# Antibody Fv variants against a bacterial tautomerase family protein

Target, a bacterial tautomerase family protein: MPTAAIEIRRKYSREEETALIDAVQAAMIAALKVPHCTTMIRLFVHEPHRFVGPPDKGDQYTLVSIDCFIGRSVETKRALYQAIVQNLGLCGVPADHIKVVMREAPRENWAIRGGIPASDVALEYDVNI

Starting Fv, numbered sequentially along each chain: VH: QVQLVQSGAEVKKPGSSVKVSCKASGYTFSLYLDSWVRQAPGQGLEYLGIINPLFDDTNYNEKFKGRVTITADKSTSTAYMELSSLRSEDTAVYYCARIIFSKRGFLPREFVWGQGTMVTVSS VL: DVVMTQSPLSLPVTLGQPASISCRSSQSLLNAYGYNLLYWFQQRPGQSPRRLIYEASNRDSGVPDRFSGSGSGTDFTLKISRVEAEDVGVYYCMQLLELPHTFGQGTKLEIK

All structures and binding effects described here are predicted by computation, and none has been measured in a laboratory.

## Heavy-chain N52S

The heavy-chain N52S candidate is predicted to behave as a poorer binder than the starting design. Asn52, in CDR-H2, hydrogen bonds to the backbone of target Leu90. Serine is shorter and may not reach that backbone, although the candidate has no reliable pose to confirm this. Asn52 stays.

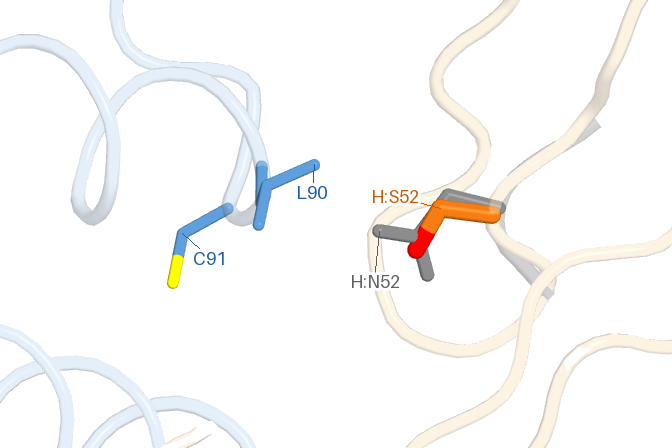
Heavy-chain N52S beside target Leu90 and Cys91, with the old side chain in gray, the new one in orange and target residues in blue. These views use one predicted model apiece and draw its polar contacts as dashes; only those that persist from model to model count as bonds in the text.

## Heavy-chain F101R

Heavy-chain F101R renders the Fv far less potent in predicted binding. Phe101, in CDR-H3, rests against Leu90 on a target helix, and the arginine candidate cannot be placed with confidence. A flexible, charged side chain probably makes a poor partner for this nonpolar leucine. The starting design remains the best design so far.

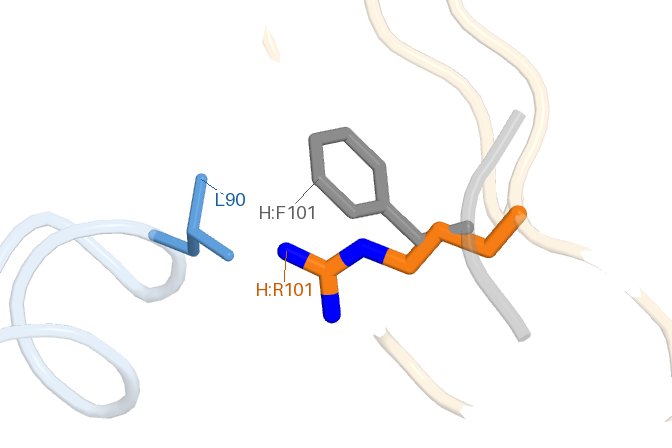
Heavy-chain F101R near target Leu90, with the candidate laid onto the earlier design's pose.

## Heavy-chain F55P and light-chain A32L

The candidate carrying heavy-chain F55P and light-chain A32L falls far below the best design so far in modelled binding. Heavy-chain Phe55, in CDR-H2, contacts target Tyr12, Glu16, Ala19 and Cys91. Light-chain Ala32, in CDR-L1, fits against target Gln82 and Ala83 while its backbone hydrogen bonds to Gln86.

No dependable pose emerges. Proline removes a broad aromatic surface and leucine may crowd the target helix, but their effects cannot be separated here. Both mutations are dropped.

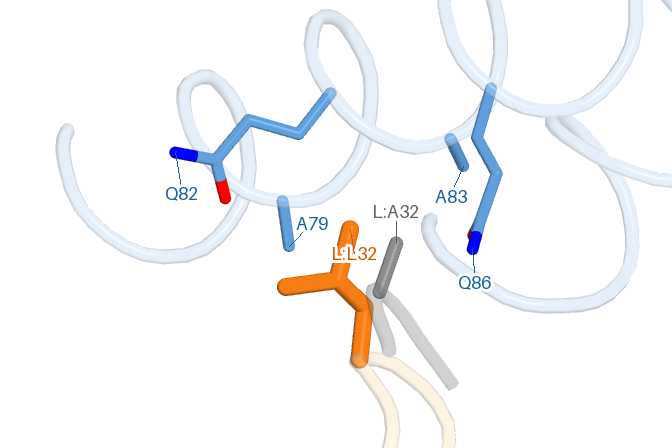
Light-chain A32L with target Ala79, Gln82, Ala83 and Gln86.

## Heavy-chain L54K

The prediction for heavy-chain L54K is severely impaired binding. Leu54, in CDR-H2, lies against target Glu15 and Glu16. Lysine might seem a natural partner for two acidic residues, yet it leaves the binding pose uncertain. Leucine may instead suit the nonpolar stems of these glutamates, and it is retained.

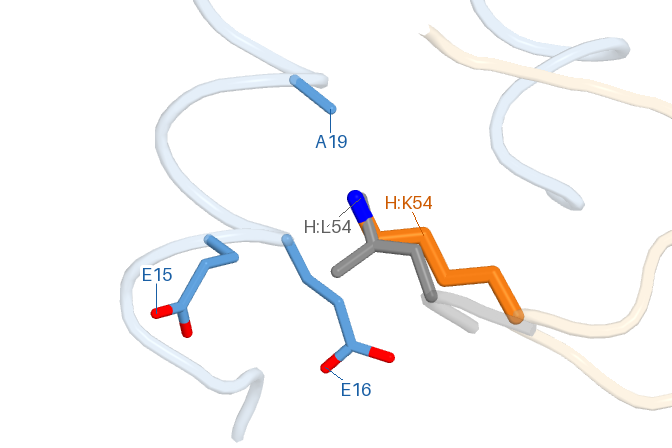
Heavy-chain L54K with target Glu15, Glu16 and Ala19.

## Heavy-chain I100W and light-chain Y33F

After heavy-chain I100W and light-chain Y33F, expected binding is reduced. Heavy-chain Ile100, in CDR-H3, has no consistent contact with the target. Light-chain Tyr33, in CDR-L1, meets target Ala30 and Ala83 and hydrogen bonds to Asn87.

Phenylalanine lacks the hydroxyl for that bond, and the bulky tryptophan could disturb CDR-H3. With two mutations and no trustworthy pose, the cause stays open. Neither is carried forward.

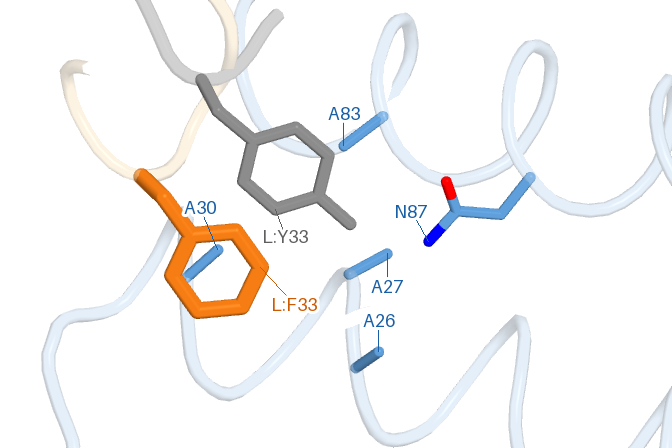
Light-chain Y33F with target Ala26, Ala27, Ala30, Ala83 and Asn87.

## Light-chain N31Q

With light-chain N31Q, computed binding comes out about equal to that of the best design so far. Asn31, in CDR-L1, only grazes target Gln86, and glutamine does the same. Lengthening the amide side chain appears to add nothing, so Asn31 stays.

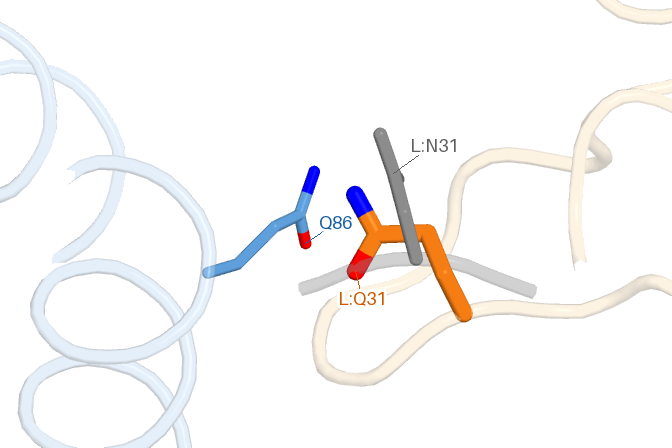
Light-chain N31Q beside target Gln86.

## Heavy-chain F106N

The heavy-chain F106N candidate is predicted to be a badly compromised binder. Phe106, in CDR-H3, spans two helical stretches of the target, touching Asp22 and Ala23 on one and Asn87 and Leu90 on the other. The candidate's pose is unresolved, but a small, polar asparagine is unlikely to cover the same surface. The ring is kept.

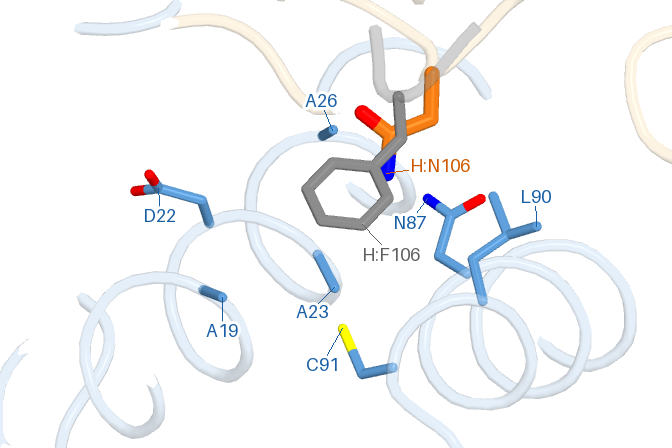
Heavy-chain F106N among target residues including Asp22, Ala23, Asn87 and Leu90.

## Heavy-chain K103F

Heavy-chain K103F makes the Fv much less potent in modelled binding. Lys103, in CDR-H3, makes only marginal contact with target Asp22, and the candidate gives no reliable pose. So light a contact does not explain the size of the loss, though removing a positive charge near the aspartate may contribute. Lys103 stays.

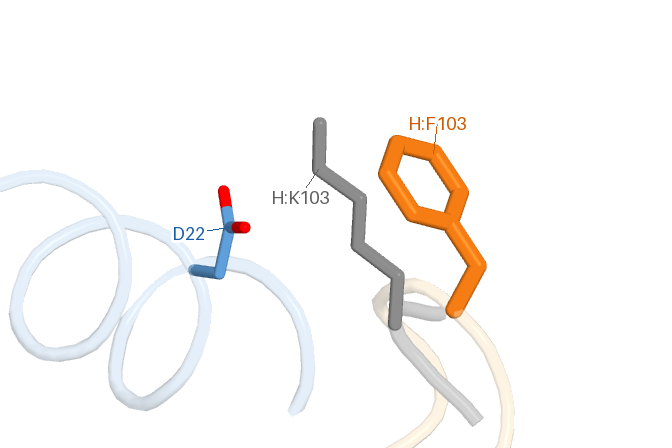
Heavy-chain K103F beside target Asp22.

## Heavy-chain L33M

The candidate carrying heavy-chain L33M roughly matches the best design so far in predicted binding. Leu33, in CDR-H1, makes no lasting target contact, whereas methionine reaches target Leu90. The added contact brings no evident benefit, and the starting design still stands.

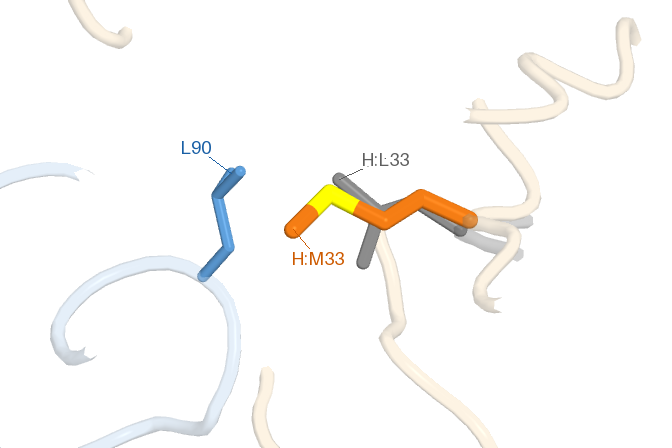
Heavy-chain L33M beside target Leu90.

## Heavy-chain L31F

The computed outcome for heavy-chain L31F is greatly improved binding. Leu31, in CDR-H1, only brushes target Leu90, while phenylalanine settles against Ala19, Leu90 and Cys91. Heavy-chain Phe55 also gains contact with target Leu20.

The larger ring appears to fill a nonpolar patch between the helices that leucine scarcely reaches. This candidate becomes the best design so far.

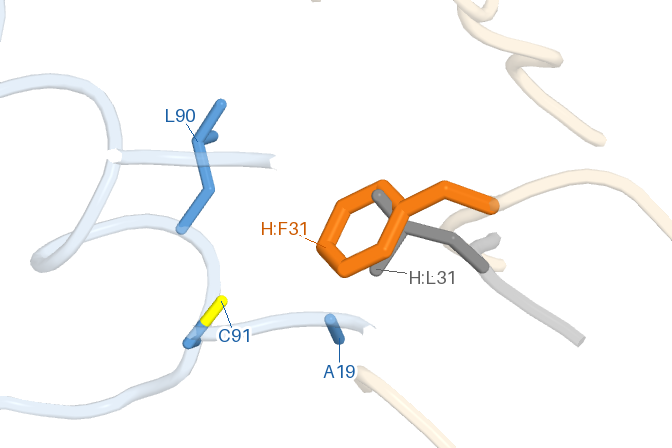
Heavy-chain L31F with target Ala19, Leu90 and Cys91.

## Heavy-chain L54R

After heavy-chain L54R is added to the L31F design, predicted binding is sharply reduced. In place of leucine's packing against target Glu15 and Glu16, arginine contacts Ser13 and forms a salt bridge with Glu16, and the pose shifts.

Heavy-chain Phe31 leaves target Ala19 and Leu90 for Glu16. Heavy-chain Asn52 trades its hydrogen bond to the target Leu90 backbone for one to Glu16, and heavy-chain Phe55 picks up target Arg10. The salt bridge apparently cannot make up for the contacts lost around Leu90. The mutation is discarded.

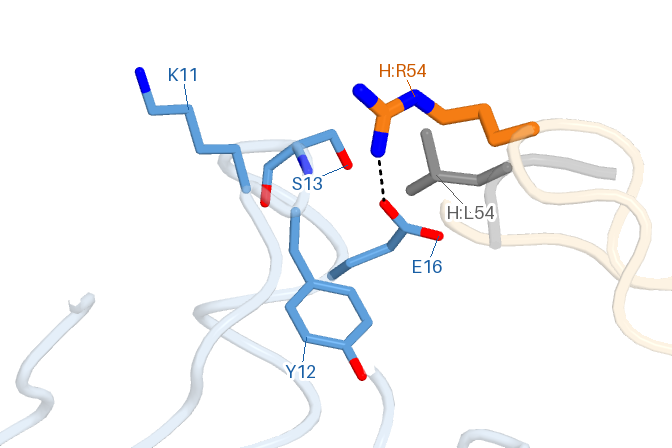
Heavy-chain L54R with target Lys11, Tyr12, Ser13 and Glu16, with the old binder laid onto the new pose.

## Heavy-chain D57I

With heavy-chain D57I, modelled binding comes out stronger than for the best design so far. Both side chains at this CDR-H2 position lie against Gly92 in a target loop. Glycine offers no countercharge, so isoleucine may be easier to shield from water there than aspartate.

Elsewhere, light-chain Ala32 gains packing against target Gln86 and recovers the backbone hydrogen bond to it seen in the starting design, while heavy-chain Phe106 loses contact with target Ala26. D57I is carried forward with L31F.

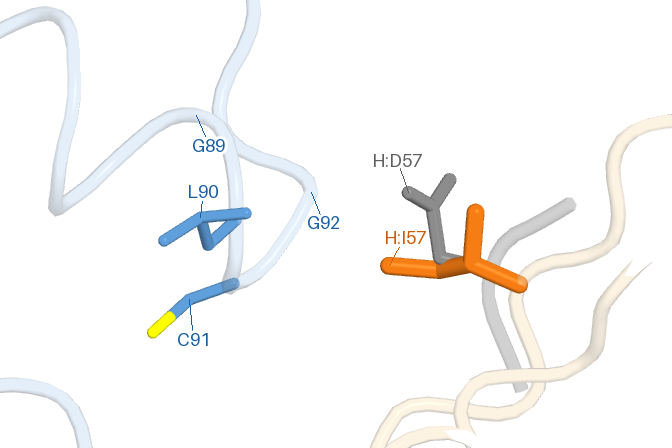
Heavy-chain D57I with target Gly89, Leu90, Cys91 and Gly92.

## Heavy-chain G105T and R109K

The candidate adding heavy-chain G105T and R109K is predicted to behave as an improved binder. Both positions are in CDR-H3. Threonine, like glycine, only skims target Ala26, and neither arginine nor lysine at 109 holds a target contact.

The contacts therefore do not explain the gain. Replacing glycine could stiffen the loop, but neither mutation is tested alone. Both join L31F and D57I in the best design so far.

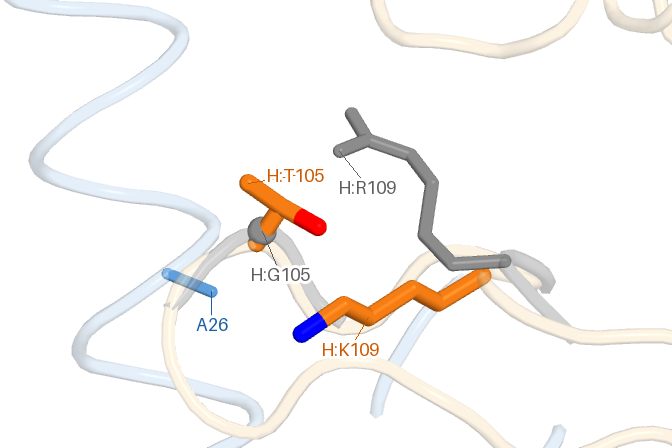
Heavy-chain G105T and R109K, with target Ala26.

## Heavy-chain F55P

Heavy-chain F55P renders the best design so far much less potent in computed binding. Phenylalanine's contacts with target Tyr12, Glu16, Ala19 and Cys91 give way to proline against Gly92, and heavy-chain Ile57 loses target Cys91. Heavy-chain Tyr27 gains a hydrogen bond to target Glu15, and heavy-chain Phe31 gains contact with target Ala19.

These gains evidently fail to replace the ring, and proline may also constrain CDR-H2. F55P could thus account for the earlier loss alongside light-chain A32L, whose own effect remains unknown. Phe55 stays.

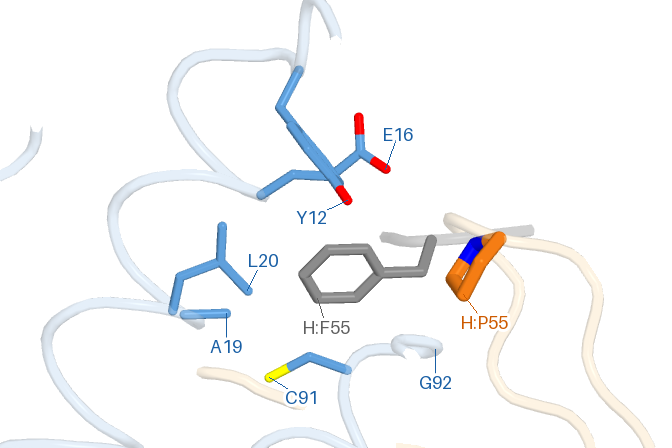
Heavy-chain F55P with target Tyr12, Glu16, Ala19, Leu20, Cys91 and Gly92.

## Heavy-chain L54N

The candidate carrying heavy-chain L54N underperforms the best design so far in predicted binding. Where leucine rests on target Glu15 and Glu16, asparagine hardly reaches Glu16. Heavy-chain Phe31 and Ile57 both lose contact with target Cys91.

Since a neutral amide and two positively charged side chains all fare worse, leucine's shape and nonpolar surface seem to be what suits this position. Leu54 is retained.

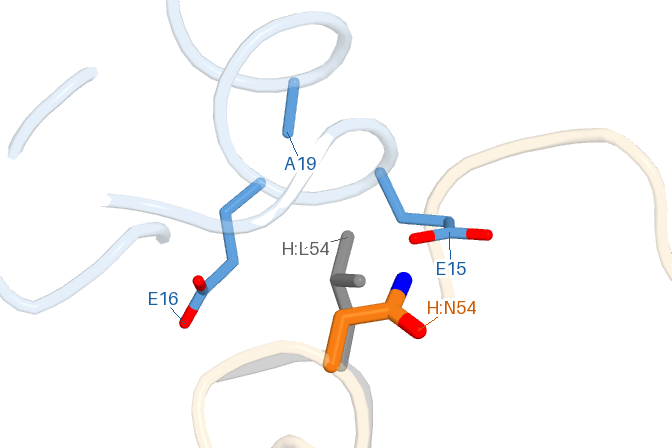
Heavy-chain L54N with target Glu15, Glu16 and Ala19.

## The design with heavy-chain L31F, D57I, G105T and R109K

The best design overall carries these four mutations and an unchanged light chain. It is predicted to bind far better than the starting design, and its interface is modelled with confidence.

Final Fv: VH: QVQLVQSGAEVKKPGSSVKVSCKASGYTFSFYLDSWVRQAPGQGLEYLGIINPLFDITNYNEKFKGRVTITADKSTSTAYMELSSLRSEDTAVYYCARIIFSKRTFLPKEFVWGQGTMVTVSS VL: DVVMTQSPLSLPVTLGQPASISCRSSQSLLNAYGYNLLYWFQQRPGQSPRRLIYEASNRDSGVPDRFSGSGSGTDFTLKISRVEAEDVGVYYCMQLLELPHTFGQGTKLEIK

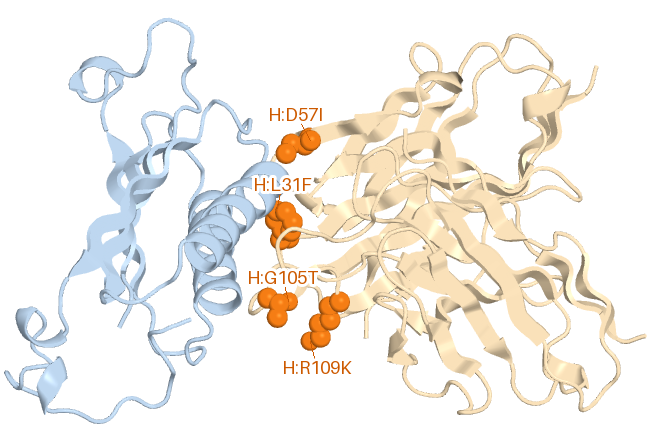
The whole final complex, with the target in pale blue, the binder in pale orange and the side chains from heavy-chain L31F, D57I, G105T and R109K as orange spheres.

## What the predictions favor against this target

The predictions favor aromatic coverage of the helical surface around target Ala19, Ala23, Leu90 and Cys91, supplied by heavy-chain Phe31, Phe55, Phe101 and Phe106. Beside these rings they favor aliphatic side chains, with heavy-chain Leu54 against target Glu15 and Glu16, and heavy-chain Ile57 against target Cys91 and Gly92.

Among polar residues, they favor keeping heavy-chain Lys103, which forms a salt bridge with target Asp22 in the final design. Heavy-chain Asn52 is preferred to serine, although its initial hydrogen bond is not among the final contacts. Light-chain Ala32 and Tyr33 provide packing and hydrogen bonds to target Gln86 and Asn87, respectively, but neither is mutated alone. Heavy-chain Thr105 and Lys109 are supported only as a pair.

The predictions argue against replacing the interface rings with polar residues, charged residues or proline. They also disfavor a positive charge at heavy-chain position 54, despite the neighboring target glutamates. A new contact, even a salt bridge, does not by itself improve predicted binding, and it is best judged together with the packing around target Leu90 and Cys91.